# A nanobody against a winged helix-turn-helix regulator

The target was a winged helix-turn-helix transcriptional regulator from Alphaproteobacteria.

Target sequence: MLDPTLAALSDPNRRAILARLAEGEATVAEIAAPLPISQPAVSHHLKVLEEAGLILRRVDGQRRPCRIAPDALAPLEAWITRLRSAMEHNYQHLDAILAEAPEGD

Starting nanobody, numbered sequentially along the chain: QVQLVESGGGLVQAGGSLRLSCAASGNISKEKVYGWYRQTPGSQRELVATIGYDAGDEAGNTNYVDSVKGRFTISGDNAKNTVYLQMSSLKPEDTAVYYCNLDQFDEYSGSEYDYWGQGTQVTVSS

Folding the sequences together gives this model.
């Protein structure tokens, strides 16, 4: 769903967390280590990302690694693709008009 | 071992208020996040609000989902290991079982521990 995805991505810390998870799965401690935010703050952001369907968590003993969910960005990608295709069609139409326009001096 | 006990649920008319409580007992860490979640039949649990504590921080950092901002307030008494959810301007769509959650962190090992209460029913009549 597009709106929950956009809301989750609106925060710079959540985008930084996703960038880290794009490199591989990570625990709260591993995510927090390079960021200027605490483990509880990271944990909150992960709850928001999980609610939006952007990440998955698993249990591995006393560790709870997170990873990006399969197809997490599909709604956003689909929306961007539709917008870009519409813009491409407008450019093709304009190019055709400009190619037929008389050349002035 | 940690136990979470919710209380304060019940039946209330639309526009009314309720205060939920969650008392945590057992070995509670300095670094932790309490959360309130809610669930309706046939749906996944959804996040409502959190309050997070760093080591030595008694005030806590609060966060809310958009649907409850301005209506719900999460607060805590860290000395008593108790958190509250003050719910105001209640709507029929707030009807759900509300669960308390606690995530604890070991500051040295990076271990996480996750606990849930049994839930308390909130019913908002139209």
């Amino acid at each position: 769903m597009l709106d929950p995805t956009l809301a989750a991505l609106s925060d710079p810390n959540r985008r930084a967390i996703l960038a880290r998870l794009a490199e591989g799965e990570a625990t709260v401690a591993e995510i927090a280590a390079p960021l200027p935010i605490s483990q509880p703050a990271v944990s909150h952001h992960l709850k928001v990302l999980e609610e939006a369907g952007l990440i998955l968590r698993r249990v591995d003993g006393q560790r709870r690694p997170c990873r990006i969910a399969p197809d997490a960005l599909a709604p956003l990608e689909a929306w961007i693709t539709r917008l870009r295709s519409a813009m491409e069609h407008n450019y093709q139409h304009l190019d055709a008009i400009l190619a037929e326009a008389p050349e002035g001096d | 071992q940690v136990q979470l006990v919710e209380s304060g649920g019940g039946l209330v008319q639309a526009g009314g208020s309720l205060r939920l409580s969650c008392a945590a007992s057992g070995n509670i860490s300095k670094e932790k996040v309490y959360g309130w979640y809610r669930q309706t039949p046939g749906s996944q649990r959804e996040l409502v609000a959190t309050i997070g504590y760093d080591a030595g921080d008694e005030a806590g950092n609060t966060n809310y989902v958009d649907s409850v901002k301005g209506r719900f307030t999460i607060s805590g008494d860290n000395a008593k290991n108790t958190v509250y959810l003050q719910m105001s301007s209640l709507k029929p769509e707030d009807t759900a079982v509300y669960y308390c959650n606690l995530d604890q962190f070991d500051e040295y090992s990076g271990s996480e521990y996750d606990y849930w209460g049994q839930g308390t029913q909130v019913t908002v009549s139209s």

All structures, and every gain or loss described here, were computed rather than measured.

## CDR3 and the neighboring loops

The first candidate changed the binder's tyrosine 53 to threonine, aspartate 103 to glutamate and glutamate 112 to methionine. Predicted binding was reduced, and the starting design remained the reference. Asp103 had hydrogen-bonded to the target's Ser43 and formed a salt bridge with its Lys47, while Glu112 had paired with its Arg57. Methionine cannot form such a pair, and glutamate moves the charge outward. Either may have mattered, but no reliable complex emerged to show it.

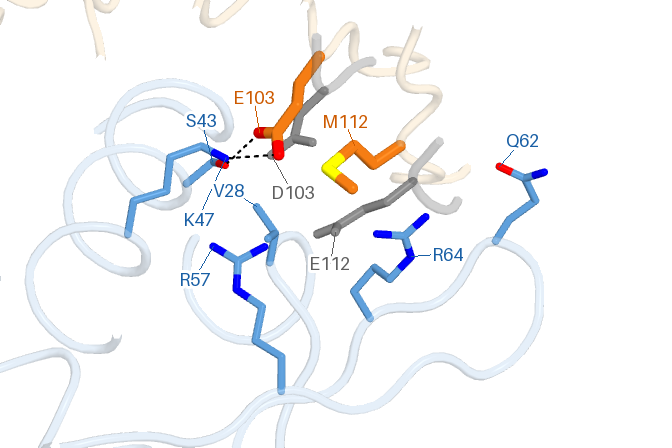
Glutamate 112 to methionine and aspartate 103 to glutamate near the target's Arg57, Ser43 and Lys47, with old side chains gray, new ones orange and target residues blue. These views use one predicted model apiece and draw its polar contacts as dashes; a bond that most other predictions lack is treated as absent in the text.

Aspartate 54 to asparagine, aspartate 103 to phenylalanine and tyrosine 113 to phenylalanine together underperformed in silico, leaving the binder's placement uncertain. Asparagine could in principle have kept the hydrogen bond from CDR2 to the target's Ser38. The phenylalanines, however, lacked polar groups for the target's Ser43, Lys47 and Gln62, a plausible cause.

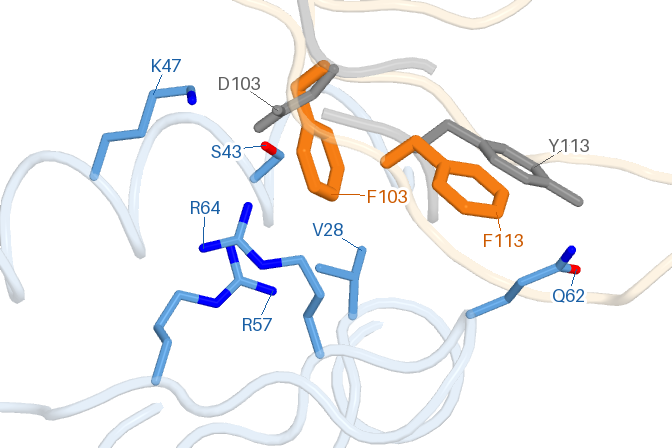
Aspartate 103 and tyrosine 113 to phenylalanine, overlaid on the earlier pose near the target's Ser43, Lys47 and Gln62.

Next came glycine 52 to glutamate, aspartate 54 to histidine and serine 111 to methionine, which proved inferior by the score. Gly52 had just grazed the target's Pro40, and Ser111 had rested against its Gln62. All three replacements added bulk, but without a dependable pose, crowding was only a guess.

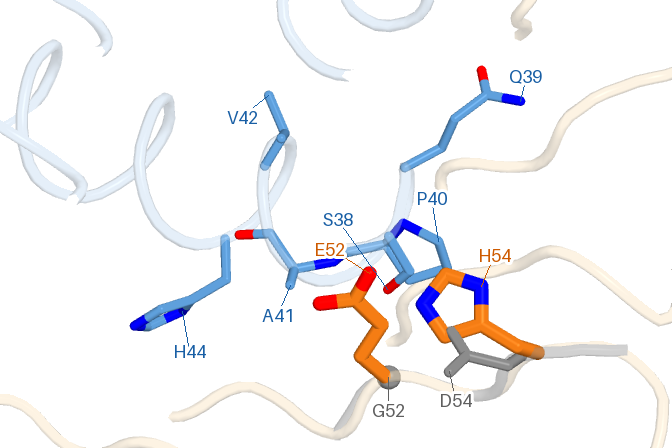
Aspartate 54 to histidine and glycine 52 to glutamate, laid onto the earlier pose beside the target's Ser38 and Pro40.

With serine 111 to tyrosine, tyrosine 113 to tryptophan and aspartate 114 to glutamate, all in CDR3, predicted binding was improved. This candidate became the reference. Tyr111 reached the target's Arg63 as well as Gln62, Trp113 lay against Gln62 without the former hydrogen bond, and Glu114 preserved the salt bridge to the target's Arg64. Broad rings can cover the long side chains of glutamine and arginine, which may explain the gain.

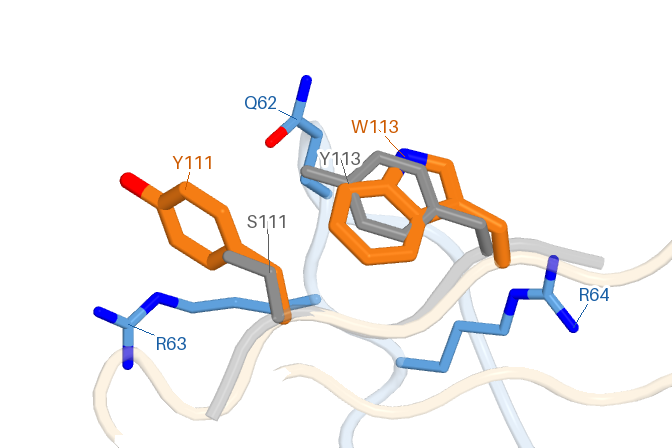
Serine 111 to tyrosine and tyrosine 113 to tryptophan beside the target's Gln62, Arg63 and Arg64.

Changing tyrosine 53 to methionine, glutamate 112 to glycine and tryptophan 113 to glutamine made predicted binding much weaker, with no trustworthy pose. Glycine removed the partner of the target's Arg57 and may have loosened a backbone that had hydrogen-bonded to the backbone of its Gln62. The ring at binder position 113 was gone too.

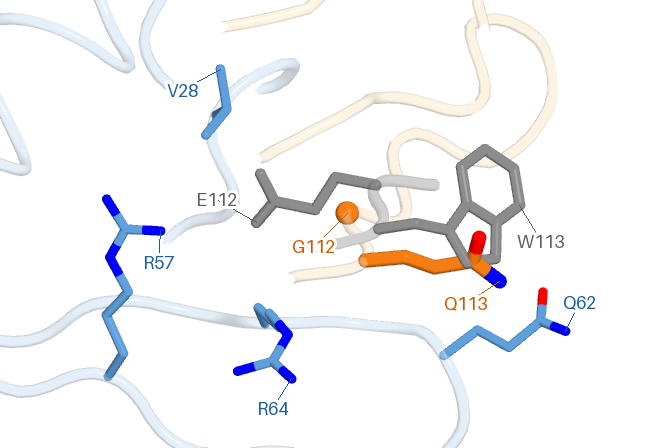
Glutamate 112 to glycine and tryptophan 113 to glutamine near the target's Arg57, Gln62 and Arg64.

The combination of lysine 32 to tryptophan, serine 109 to glutamine and glutamate 112 to tyrosine was computed to be strongly unfavorable. The binder's Lys32 and Ser109 had made little or no target contact, so losing the charge opposite the target's Arg57 was the likeliest explanation, although the complex could not be modelled with confidence.

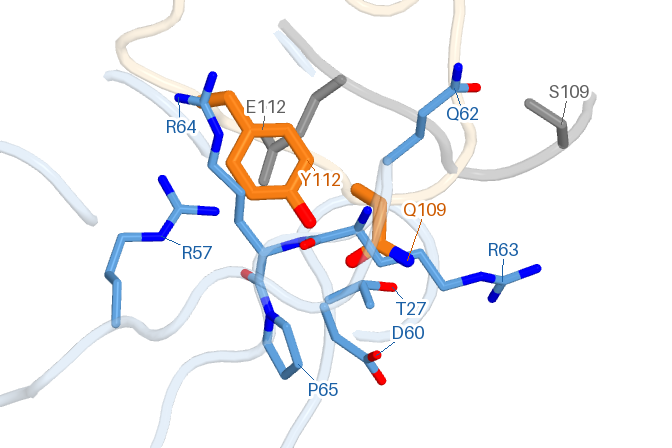
Glutamate 112 to tyrosine and serine 109 to glutamine, superimposed on the earlier pose near the target's Arg57, Gln62 and Arg63.

## Around the target's Pro40 and Arg63

A candidate with glutamate 31 to isoleucine, serine 109 to threonine and glycine 110 to aspartate outperformed the reference by a wide margin in silico and replaced it. Where glycine had hardly made contact, Asp110 formed a salt bridge with the target's Arg63 and leaned on its Thr27, despite the like charge of its Glu30 nearby. In CDR1, Ile31 gave up a hydrogen bond to the target's Gln39 but offered a nonpolar surface to the Pro40 ring. Thr109 only brushed the target's Ala29. The new salt bridge and the nonpolar contact may both have helped, apparently outweighing the binder's lost Asp54 hydrogen bond and reduced Phe105 contact.

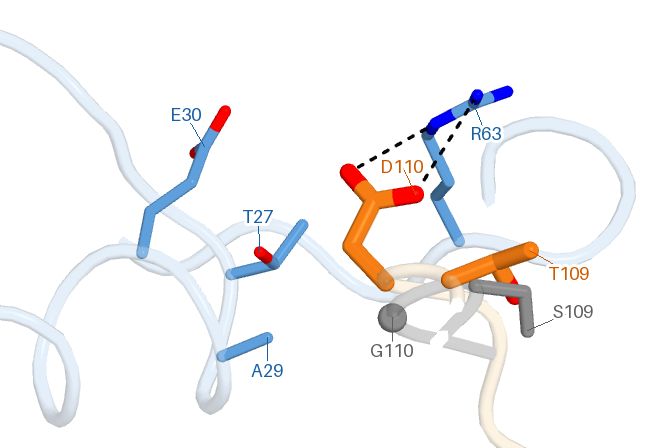
Glycine 110 to aspartate and serine 109 to threonine near the target's Thr27, Ala29, Glu30 and Arg63.

Predicted binding fell sharply with isoleucine 31 to aspartate and glutamine 104 to aspartate, and no convincing pose was found. The binder's Gln104 had made no steady contact, whereas Ile31 had met the target's Pro40. A short, charged side chain probably suited proline poorly, though the earlier glutamate showed that an acid could be accommodated there.

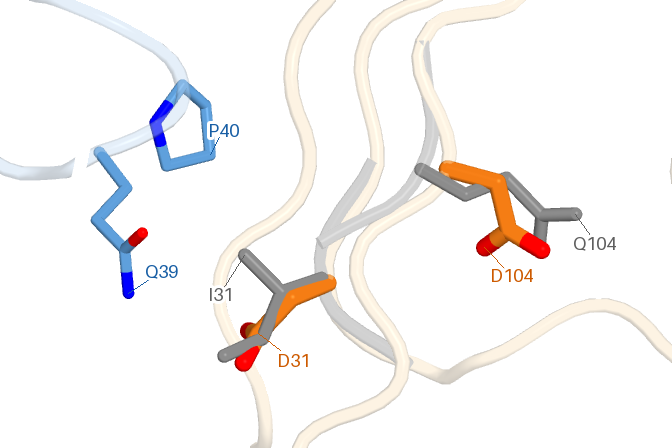
Isoleucine 31 and glutamine 104 to aspartate, overlaid on the earlier pose by the target's Gln39 and Pro40.

In CDR2, glycine 52 to alanine with aspartate 54 to glutamate was inferior by the score. Ala52 settled against the target's Pro40, and Glu54 restored a hydrogen bond to its Ser38. These added contacts did not explain the decline.

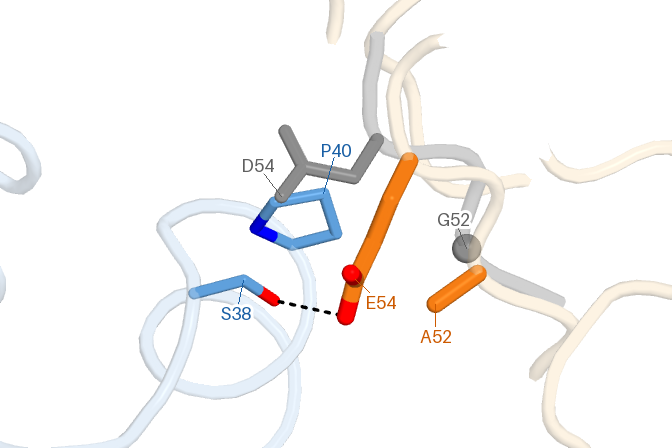
Aspartate 54 to glutamate and glycine 52 to alanine beside the target's Ser38 and Pro40.

Valine 33 to phenylalanine, paired with threonine 109 to serine, gave far weaker predicted binding. Valine had touched only the target's Pro40, while the ring spread along that helix to Ser43, His44 and Lys47. The binder's Leu47 and Thr50 lost contact with Lys47, although its Glu114 gained a salt bridge there. Since Ser109 remained peripheral, the ring may have disturbed a better fit.

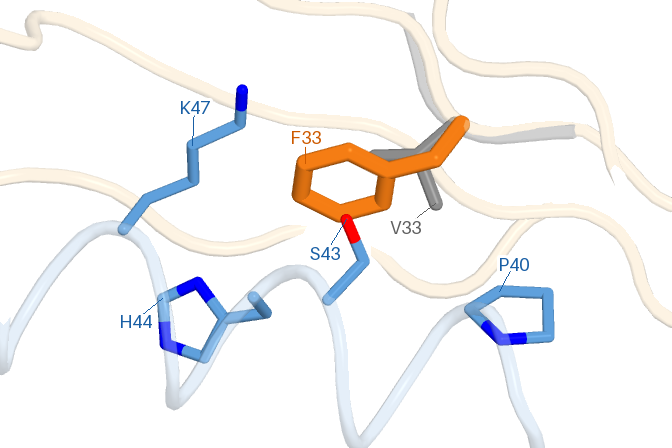
Valine 33 to phenylalanine against the target's Pro40, Ser43, His44 and Lys47.

Aspartate 110 to phenylalanine with glutamate 114 to glycine greatly underperformed in silico. The salt bridges to the target's Arg63 and Arg64 both disappeared, and Phe110 lay against its Ala29 and Glu30 instead. The binder's Tyr111 also left Arg63, and its Asp103 lost the hydrogen bond to the target's Ser43. Nonpolar contact seemed a poor substitute for charge pairing.

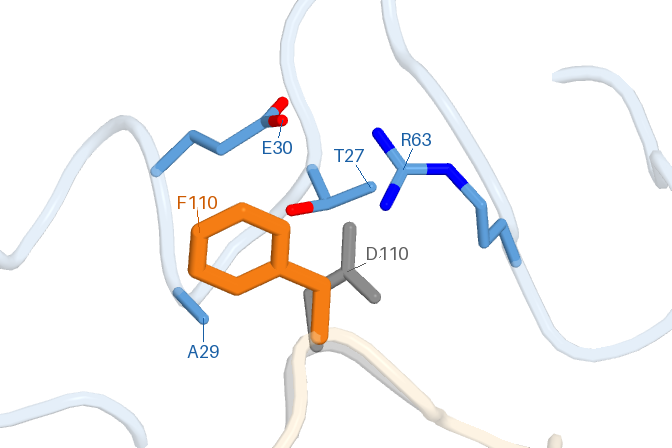
Aspartate 110 to phenylalanine near the target's Thr27, Ala29, Glu30 and Arg63.

Valine 33 to asparagine and tyrosine 108 to aspartate yielded stronger predicted binding, and both were carried into the new reference. Asn33 kept the contact with the target's Pro40 and added a hydrogen bond to its Ser43, while the binder's framework Tyr37 took over from Thr50 against the target's Lys47. Position 108 had no steady contact before or after, so the compact amide was the more visible explanation, though it was not tested alone.

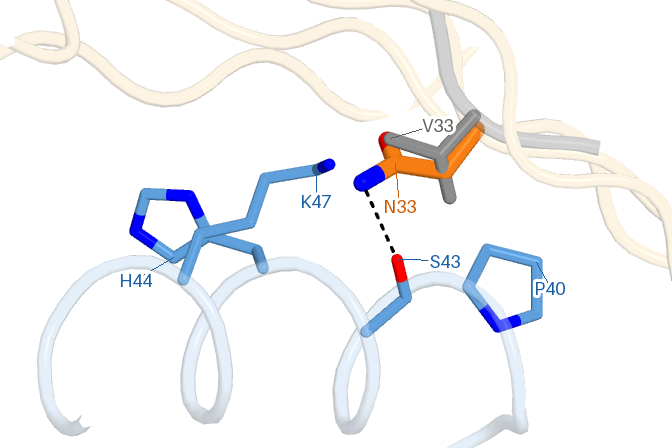
Valine 33 to asparagine beside the target's Pro40, Ser43, His44 and Lys47.

## The target's Ser43 and its arginines

Asparagine 33 to tyrosine with threonine 50 to valine was computed to be highly unfavorable and left the pose unresolved. Tyrosine put a large ring where the amide had bonded to the target's Ser43. Valine, though shaped like threonine, lacked the hydroxyl that had bonded to its His44. Either could have been responsible.

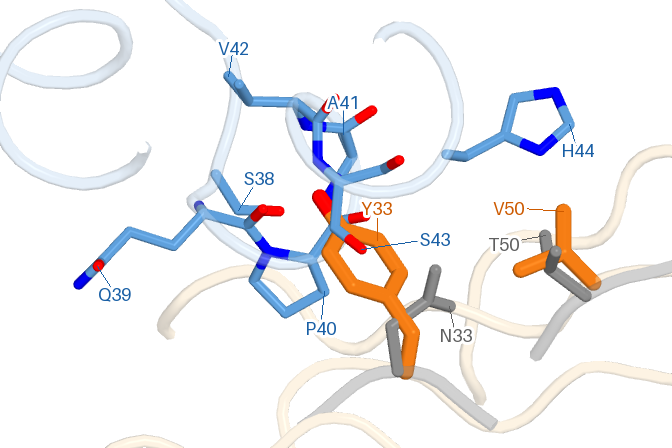
Asparagine 33 to tyrosine and threonine 50 to valine, laid onto the earlier pose near the target's Pro40, Ser43 and His44.

When aspartate 103 and aspartate 110 were both changed to tyrosine, predicted binding was greatly reduced. Asp103 had by then paired with the target's Lys47 and Arg64, and Asp110 with its Arg63. No credible complex was obtained, consistent with these basic residues favoring acidic partners.

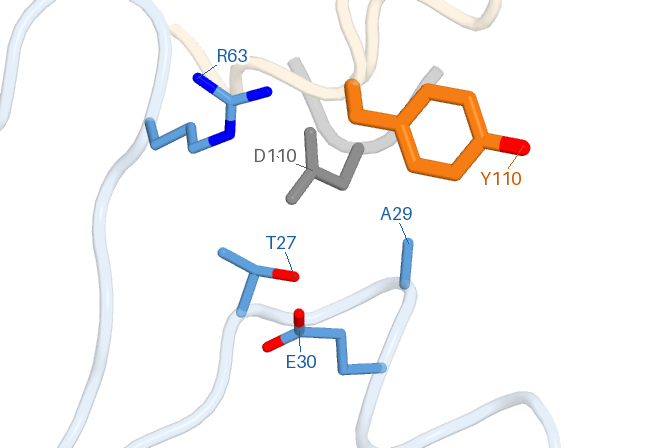
Aspartate 110 to tyrosine, superimposed on the earlier pose near the target's Thr27, Glu30 and Arg63.

Glycine 52 to tyrosine, aspartate 106 to serine and aspartate 110 to phenylalanine made a candidate far inferior by the score. Phe110 again traded the target's Arg63 for Ala29 and Glu30, and the binder's Tyr111 again lost Arg63. Tyr52 reached the target's Pro40, Ala41 and His44, possibly displacing the binder's Thr50, which no longer nestled against His44. Position 106 stayed marginal. The repeated pattern pointed to position 110 without isolating it.

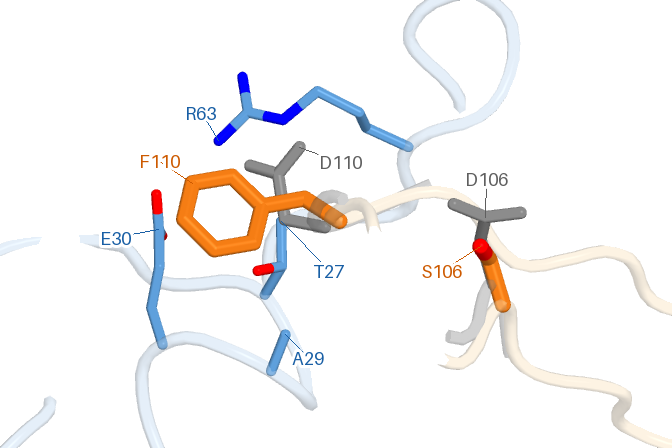
Aspartate 110 to phenylalanine and aspartate 106 to serine, with the target's Thr27, Ala29, Glu30 and Arg63.

Asparagine 33 to aspartate, glutamate 112 to arginine and glutamate 114 to aspartate left predicted binding much weaker and the docking uncertain. Glu112 had bridged the target's Arg57 and Arg64 and hydrogen-bonded to its Val28 backbone, so a positive charge there would probably be repelled. Asp114 was a less likely cause, having paired with Arg64 in the starting design.

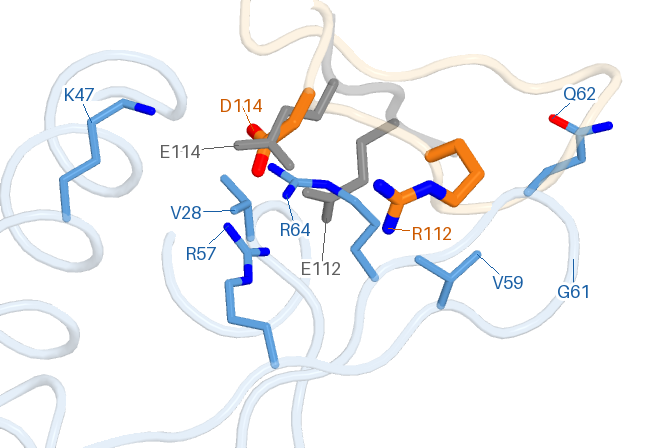
Glutamate 112 to arginine and glutamate 114 to aspartate, overlaid on the earlier pose near the target's Val28, Arg57 and Arg64.

Asparagine 33 to serine with tyrosine 111 to phenylalanine underperformed heavily in silico, with no reliable pose. Serine may have been too short to bond to the target's Ser43, yet valine had been tolerated without that bond. Tyr111 had shown no hydrogen bond for phenylalanine to lose. The known contacts thus did not account for so large a drop.

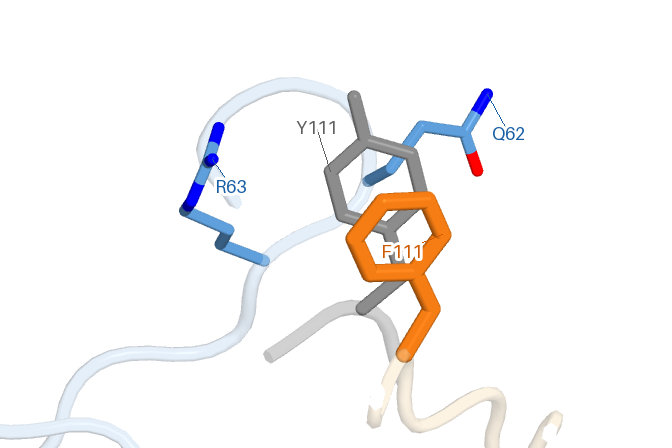
Tyrosine 111 to phenylalanine, laid onto the earlier pose beside the target's Gln62 and Arg63.

## The interface as a whole

The best design was the reference that introduced Asn33 and Asp108, retaining Ile31, Thr109, Asp110, Tyr111, Trp113 and Glu114. It was far superior to the start by the score, with a confidently modelled interface.

Final sequence: QVQLVESGGGLVQAGGSLRLSCAASGNISKIKNYGWYRQTPGSQRELVATIGYDAGDEAGNTNYVDSVKGRFTISGDNAKNTVYLQMSSLKPEDTAVYYCNLDQFDEDTDYEWEYWGQGTQVTVSS

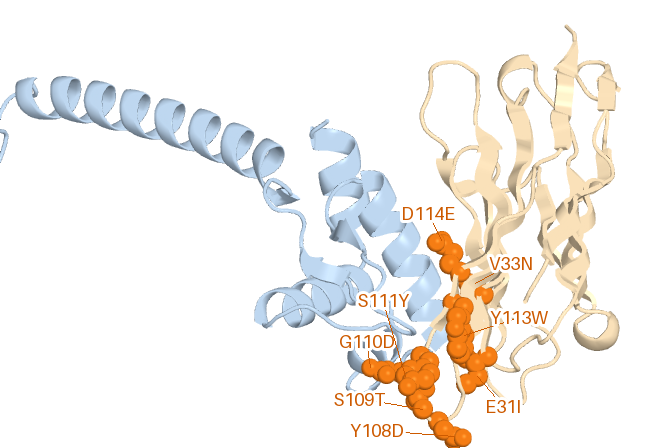
The final complex, with the target pale blue, the binder pale orange and side chains differing from the start as orange spheres.

The predictions favored an acidic CDR3 facing the target's basic residues: Asp103 for Lys47 and Arg64, Asp110 for Arg63, Glu112 for Arg57 and Arg64, and an acid at 114 for Arg64. Aromatic side chains suited binder positions 111 and 113, along the target's Gln62 and Arg63, while the binder's Phe105, never varied, covered the target's Val28, Gln39 and Ser43.

Along the target's helix, the favored partners were compact: nonpolar Ile31 for Pro40, the Asn33 amide for Ser43 and the Thr50 hydroxyl for His44. Because replacements were always combined, these individual preferences remained inferences. The predictions argued against removing the acids at binder positions 103, 110, 112 and 114, placing rings at 33, or enlarging Gly52, even where doing so added contacts.